# Side-chain swaps in a nanobody against Immunity protein 22

The target is Immunity protein 22, from Bacillota.

Target sequence: MKTYYVWIGTFEECDFEEYWDNETYENETELWKKGQRAKPGEDLKCGFCKEMGLEEFDKKDFWFSVRTSLCNTRELAKDYIADLDEFERKCKEKGILEGNVIWGVSVDDFPDLEPEACGSMAYVGEVEC

Starting nanobody: ELQLVESGGGLVQAGGSLTVSCAASGFEEVILRMGWSRQAPGKERELVAGIRRNGNANYADTVKGRFTISRDNAKNTLYLQMNSLKPEDTAMYYCARDLPSGDSRNNDPYWGQGTQVTVSG

In silico complex, binder last:
Amino acid sequence: MKTYYVWIGTFEECDFEEYWDNETYENETELWKKGQRAKPGEDLKCGFCKEMGLEEFDKKDFWFSVRTSLCNTRELAKDYIADLDEFERKCKEKGILEGNVIWGVSVDDFPDLEPEACGSMAYVGEVEC
Amino acid sequence: ELQLVESGGGLVQAGGSLTVSCAASGFEEVILRMGWSRQAPGKERELVAGIRRNGNANYADTVKGRFTISRDNAKNTLYLQMNSLKPEDTAMYYCARDLPSGDSRNNDPYWGQGTQVTVSG
């Protein structure tokens, strides 16, 4: 099992892809490093990278689920989180009741991340998955 | 259970056109990314095209300008319109979710069984 920073949020389906997908910024950064393109602006970063102050993160470092409608926290977490009772308790303690997106980022790969800096999603805590 | 079913492959003359499609079913989650890869005999599988749910598409350099990827989100169906076909386009074409960069932790890329496209000169 691994430990993840976990968030729950509510997005229009397409909007979440713009929140997590940093590929355009990272591709332009590679071209800039090769002298082929201008340095990309911060506005080209995905939403998560903007909020967290990151330049990049690897696809192996995270997981997510997007549902077509709002779900309670247990339903969102059911296939990802080892202890659903504990997860629900953490959610209730923070007043997190529902969402359509659940998102986890590896603690081991980002030990210095400041998860409360995320303004677009509600931070639940560090969770074993 | 999860299914990706490709169809529309066949034999076509060089310079011709063909559309392949892929129907996705059994998914409870929104499929954000879908794509096509292909594998010719004796070669490694290669990415052909990918498309995001918002319609943004990317293509391998070898197919740019000739192939068009599209999707119908209401039907969970993916299409690849292939124009100006060349013998080197001959391959088994595979539909996948989570292409082109492929890696929601939720799953490794999930592949269909493929549909054969054969382009004769």
């Amino acid at each position: 099992m691994k430990t993840y920073y976990v968030w729950i949020g509510t997005f229009e389906e397409c909007d979440f892809e713009e929140y997590w997908d940093n590929e355009t910024y990272e591709n332009e950064t590679e071209l800039w490093k090769k002298g082929q393109r201008a340095k990309p602006g911060e506005d080209l970063k995905c939403g998560f990278c903007k909020e967290m102050g990151l330049e990049e993160f690897d696809k192996k470092d995270f997981w997510f689920s997007v549902r077509t409608s709002l779900c309670n926290t247990r339903e969102l977490a059911k296939d990802y989180i080892a202890d659903l009772d504990e997860f629900e308790r953490k959610c209730k303690e923070k007043g997190i009741l529902e969402g359509n997106v659940i998102w986890g980022v590896s603690v081991d790969d980002f030990p210095d991340l400041e998860p409360e800096a995320c303004g677009s999603m509600a931070y639940v805590g560090e969770v074993e998955c | 259970e999860l299914q990706l079913v490709e169809s529309g492959g066949g034999l076509v003359q060089a310079g011709g056109s063909l559309t392949v499609s892929c129907a996705a079913s059994g998914f409870e989650e929104v499929i954000l990314r879908m794509g096509w890869s292909r594998q010719a005999p004796g070669k490694e599988r290669e990415l052909v095209a990918g498309i995001r749910r918002n319609g943004n598409a990317n293509y391998a350099d070898t197919v740019k300008g000739r192939f068009t990827i599209s999707r119908d989100n209401a039907k969970n169906t993916l299409y690849l319109q292939m124009n100006s076909l060349k013998p080197e386009d001959t391959a088994m074409y595979y539909c996948a979710r989570d292409l082109p960069s492929g890696d929601s932790r939720n799953n490794d890329p999930y592949w269909g069984q493929g549909t054969q496209v054969t382009v004769s000169g």

The site combines helices rich in acidic residues with a strand running through target Phe64 to Arg67. Numbering is sequential along each chain rather than by an antibody scheme, and residues belong to the binder unless introduced as the target's. All structures and binding effects here come from computation, not measurement. Each design is compared with the working design, the best so far.

## 1. Arg33Ser + Ser101Val

Q: In CDR1, Arg33 forms salt bridges with target Glu17 and Asp21 and rests against target Trp20. In CDR3, Ser101 grazes target Lys59. How would affinity compare with Arg33Ser + Ser101Val?

A: Predicted affinity is lower, and no reliable pose emerges. Losing a positive charge beside target acids is a plausible cause, though neither swap is tested alone.

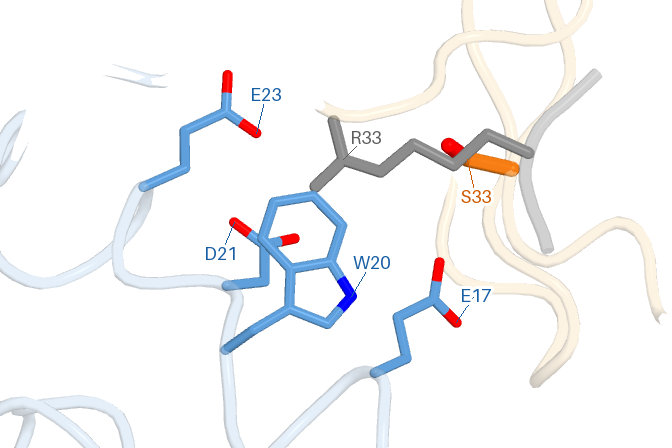
Arg33Ser, with the old side chain gray, the new one orange, and target Glu17, Trp20, Asp21 and Glu23 blue. Dashes in these pictures mark polar contacts in a single prediction; the discussion ignores those that don't recur across predictions.

## 2. Arg105Met + Asn106Leu

Q: Arg105 and Asn106 in CDR3 both skim target Trp63 and Tyr80. What does Arg105Met + Asn106Leu do to the interaction?

A: The modelled interaction holds about level. The pose shifts and Leu106 meets target Trp20, Phe62 and Phe64, but this hydrophobic contact brings no net gain. The start remains the working design.

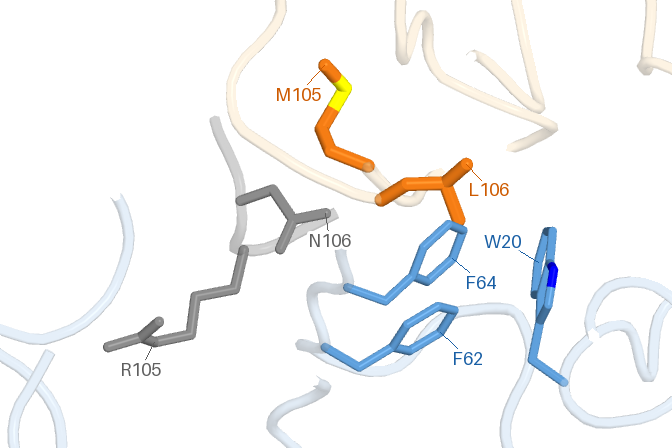
Arg105Met + Asn106Leu near target Trp20, Phe62 and Phe64, with the old binder overlaid on the new pose.

## 3. Val30Ile + Arg33Phe

Q: Val30 in CDR1 nestles against target Glu13, Val66 and Thr68, sharing a backbone hydrogen bond with that valine. Arg33 pairs with target acids. What happens to binding with Val30Ile + Arg33Phe?

A: Binding is predicted to deteriorate, and the binder's placement is uncertain. Phenylalanine cannot form salt bridges, and isoleucine may crowd the backbone pairing.

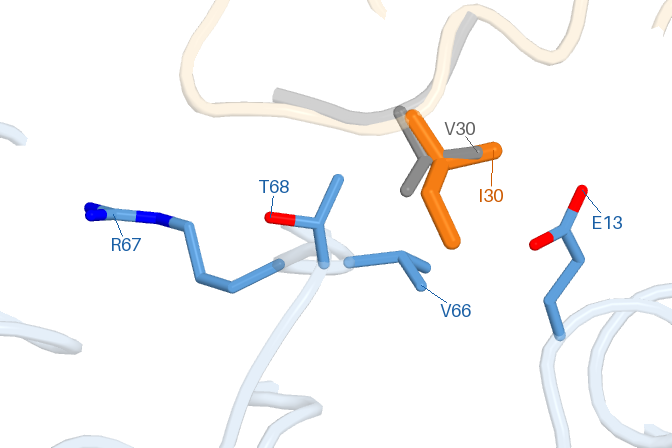
Val30Ile beside target Glu13, Val66, Arg67 and Thr68.

## 4. Leu32Phe + Arg53Tyr

Q: Leu32 in CDR1 touches target Phe64. Arg53 in CDR2 forms a salt bridge with target Glu13 and contacts target Cys14. How does Leu32Phe + Arg53Tyr change predicted affinity?

A: Predicted affinity rises, and both swaps enter the working design. Phe32 reaches target Phe16, Glu17, Trp20, Phe64 and Val66. Tyr53 lies against target Glu13 and Cys14, with a backbone hydrogen bond to target Glu17. Fuller aromatic packing probably outweighs the loss of some salt bridges, though each swap's share is unknown.

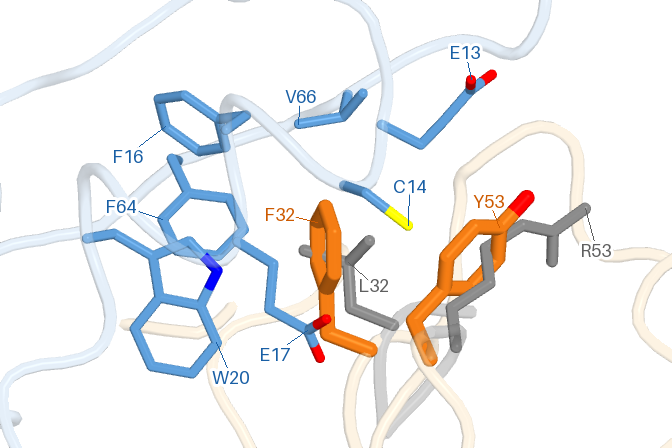
Leu32Phe + Arg53Tyr among target Glu13, Cys14, Phe16, Glu17, Trp20, Phe64 and Val66.

## 5. Phe32Leu + Arg33Tyr

Q: Phe32 sits between the target's helix and strand, while Arg33 now pairs with target Asp21 and Glu23. Does Phe32Leu + Arg33Tyr compromise recognition?

A: Yes, predicted recognition suffers badly, with no dependable pose. Leucine probably underfills the hydrophobic patch, and tyrosine lacks arginine's charge.

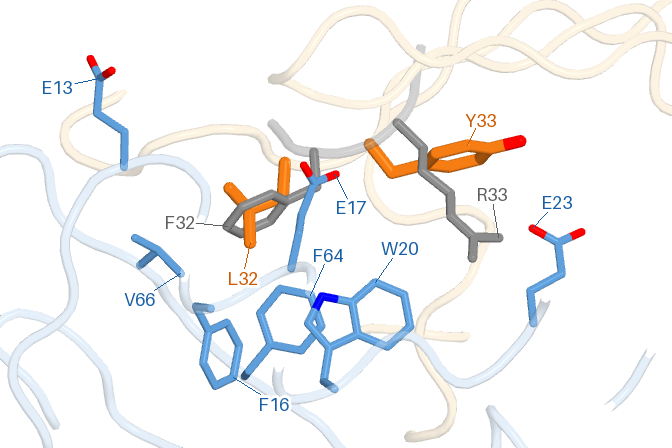
Phe32Leu + Arg33Tyr near target Phe16, Trp20, Glu23, Phe64 and Val66.

## 6. Glu29Ile + Val30Trp

Q: Glu29 in CDR1 hydrogen-bonds to target Ser65 and Tyr80, and Val30 pairs with the backbone of target Val66. Does Glu29Ile + Val30Trp leave binding better or worse?

A: Far worse, by prediction, and the pose is unresolved. Isoleucine's side chain cannot hydrogen-bond, and tryptophan may be too bulky beside the strand.

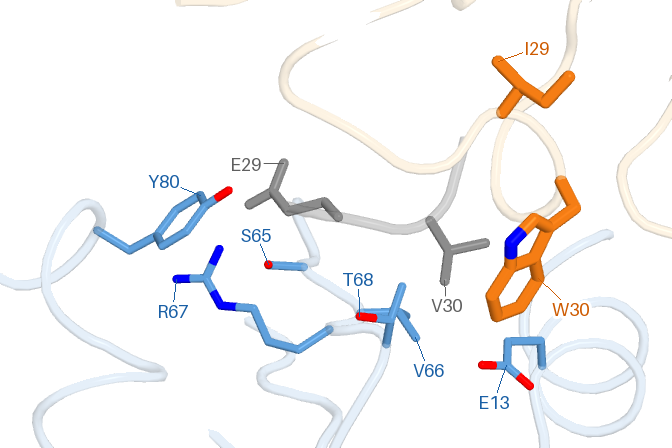
Glu29Ile + Val30Trp, overlaid on the earlier pose, near target Glu13, Ser65, Val66 and Tyr80.

## 7. Glu28Asp + Phe32Trp

Q: Glu28 in CDR1 lies near the like-charged target Glu75, and Phe32 contacts target Phe16, Trp20 and Phe64. Imagine Glu28Asp + Phe32Trp: how would affinity compare?

A: Expected affinity is much lower, without a trustworthy pose. Aspartate keeps the charge, so an oversized tryptophan is the likelier explanation, though that swap is not isolated.

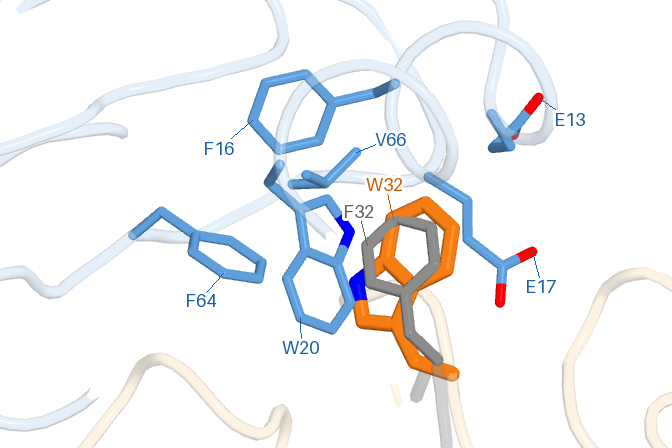
Phe32Trp among target Phe16, Trp20, Phe64 and Val66.

## 8. Asn54His + Ser104Val

Q: Asn54 in CDR2 makes a backbone hydrogen bond to target Glu17, while Ser104 in CDR3 has no lasting contact. What does Asn54His + Ser104Val do to the interaction?

A: It loosens the modelled interaction. His54 keeps the backbone bond and adds a hydrogen bond to the same glutamate, while Val104 stays unengaged. These contacts do not explain the decline.

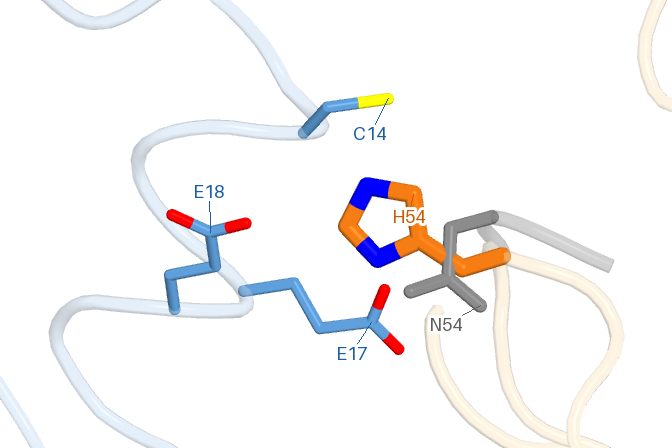
Asn54His beside target Cys14, Glu17 and Glu18.

## 9. Arg105Tyr + Asn107Trp

Q: In CDR3, Arg105 brushes target Trp63, Asp79, Tyr80 and Cys129, and Asn107 just reaches target Phe62. What happens to binding with Arg105Tyr + Asn107Trp?

A: Binding is predicted to improve, and both swaps are kept. In a shifted pose, Tyr105 leans on target Glu23 and Glu26, and Trp107 on target Trp20 and Lys59. Ser101 and Ser104 gain hydrogen bonds to target Glu23 and Asn27, respectively. The rings may anchor CDR3 well enough to offset packing lost by Arg33 and Pro100.

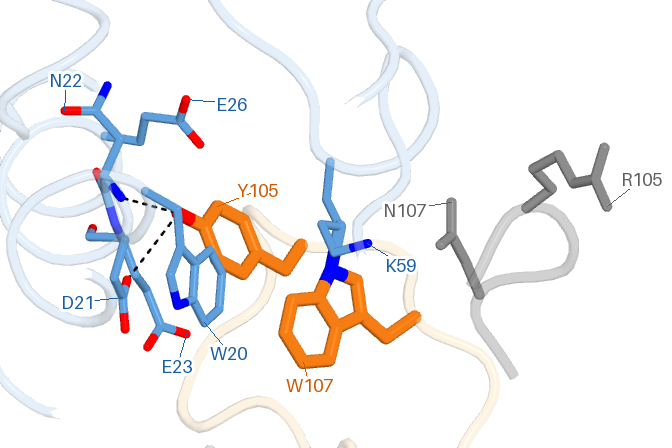
Arg105Tyr + Asn107Trp near target Trp20, Glu23, Glu26 and Lys59, with the old binder overlaid on the new pose.

## 10. Glu29Asp + Tyr105Arg

Q: Glu29 hydrogen-bonds to target Ser65 and Tyr80, and Tyr105 rests on target Glu23 and Glu26. How does Glu29Asp + Tyr105Arg change predicted affinity?

A: Predicted affinity rises, making this the working design. Asp29 touches target Ser65 without those hydrogen bonds, Arg105 has no stable partner, and Asn106 gains a hydrogen bond to target Asp58. The contacts offer no clear explanation, though positive charge may suit this acidic target at a distance.

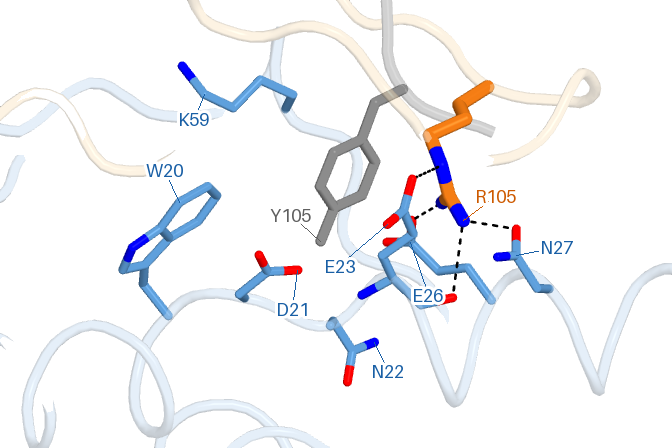
Tyr105Arg with target Trp20, Glu23, Glu26 and Asn27.

## 11. Tyr53Leu + Asp103Tyr

Q: Tyr53 covers target Glu13 and Cys14, while Asp103 in CDR3 grazes target Lys34. Is binding better or worse with Tyr53Leu + Asp103Tyr?

A: Computed binding is worse. Leu53 keeps the same partners, and Tyr103 engages target Asn27, Glu30, Leu31 and Lys34, so the contacts do not account for it. Leucine may fit this surface less well than a flat ring.

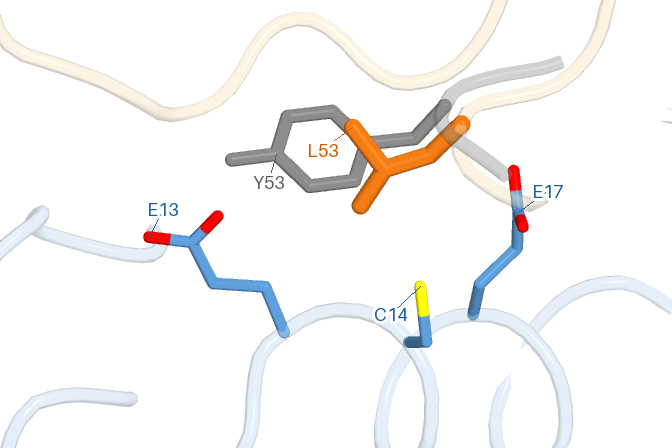
Tyr53Leu beside target Glu13, Cys14 and Glu17.

## 12. Arg33Asp + Tyr53Arg

Q: Arg33 forms salt bridges with target Asp21 and Glu23, and Tyr53 lies on target Glu13 and Cys14. Does Arg33Asp + Tyr53Arg compromise recognition?

A: Yes, predicted recognition is severely compromised, and no pose is convincing. Aspartate probably repels the target's acids, and removing the tyrosine ring may add to the cost.

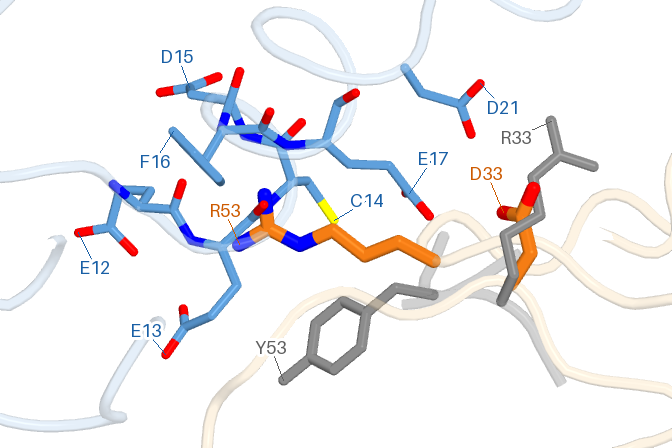
Arg33Asp + Tyr53Arg, overlaid on the earlier pose, near target Glu13, Cys14, Glu17 and Asp21.

## 13. Val30Ile + Tyr53Asp

Q: Val30 contacts target Glu13 and Val66, and Tyr53 touches the same glutamate. How would affinity compare in a version carrying Val30Ile + Tyr53Asp?

A: Predicted affinity is far lower, with no reliable placement. Asp53 would bring negative charge near target Glu13 and Glu17. Isoleucine may also crowd the strand, though its effect alone is unknown.

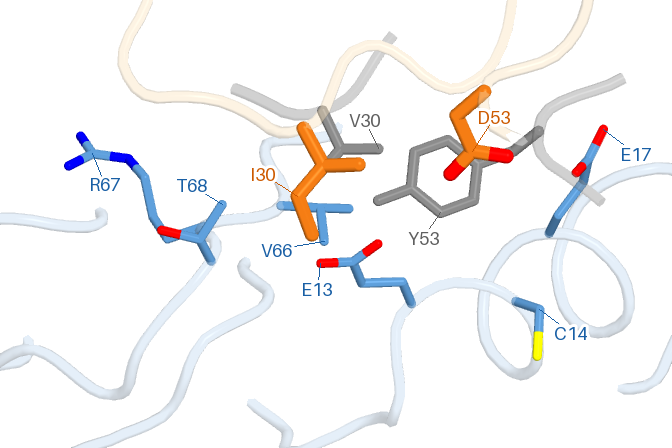
Val30Ile + Tyr53Asp near target Glu13, Cys14, Glu17 and Val66.

## 14. Ser101Asn + Arg105Leu

Q: Ser101 hydrogen-bonds to target Glu23, while Arg105 has no persistent contact. What does Ser101Asn + Arg105Leu do to the interaction?

A: It loosens the predicted interaction. Neither new residue holds on to the target, and Arg52 in CDR2 trades target Glu17 for target Glu23. Losing serine's hydrogen bonds may matter, as may losing arginine's charge.

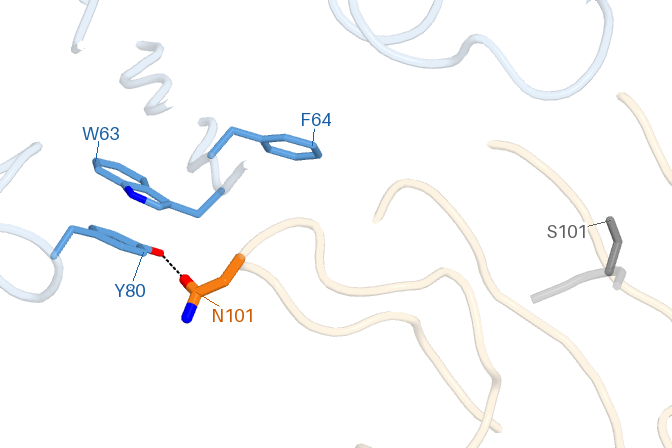
Ser101Asn with target Trp63, Phe64 and Tyr80, the old binder overlaid on the new pose.

## 15. Arg33Glu + Asn54Leu

Q: Arg33 pairs with target Asp21 and Glu23, and Asn54 has a backbone hydrogen bond to target Glu17. What happens to binding with Arg33Glu + Asn54Leu?

A: Binding is expected to deteriorate sharply. The pose shifts, Glu33 pairs with target Lys59 instead, and Ser101 loses its backbone bond to target Glu23. Leu54 keeps its backbone bond and touches target Cys14 and Glu17, so the charge reversal seems the likelier cause.

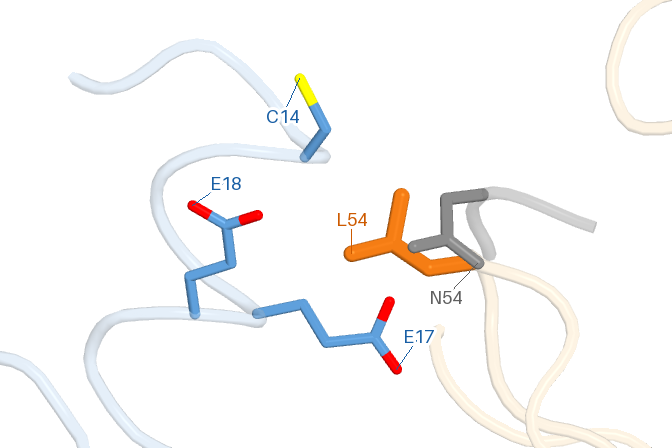
Asn54Leu beside target Cys14, Glu17 and Glu18.

## The best design

Design 10 ranks highest, with predicted binding far better than the start's and a moderately confident interface. It carries Glu29Asp + Leu32Phe + Arg53Tyr + Asn107Trp.

Final sequence: ELQLVESGGGLVQAGGSLTVSCAASGFEDVIFRMGWSRQAPGKERELVAGIRYNGNANYADTVKGRFTISRDNAKNTLYLQMNSLKPEDTAMYYCARDLPSGDSRNWDPYWGQGTQVTVSG

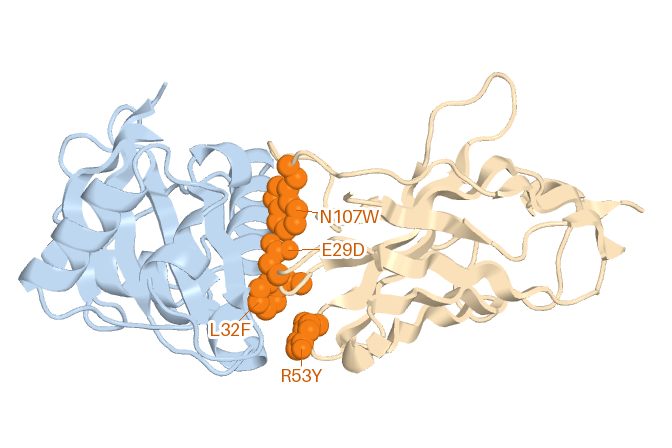
The whole final complex, with the target pale blue, the binder pale orange and side chains that differ from the start as orange spheres.

## What this target wants

Because the swaps come in pairs, preferences at single positions are inferences. The predictions favor a compact valine at binder position 30, paired with the target's strand, and phenylalanine at 32, against target Phe16, Trp20, Phe64 and Val66. Flanking aromatics also suit the site: Tyr53 on target Glu13 and Cys14, and Trp107 on target Trp20 and Lys59.

Around this packing, they favor Arg33 and Arg52 facing the acidic patch of target Glu17, Asp21 and Glu23, with a small hydrogen-bonding serine at 101. Position 29 accommodates either acidic side chain.

They disfavor designs with a neutral or acidic residue at 33, extra bulk at 30, leucine or tryptophan at 32, or aspartate at 53. Added contacts alone do not ensure better predicted binding.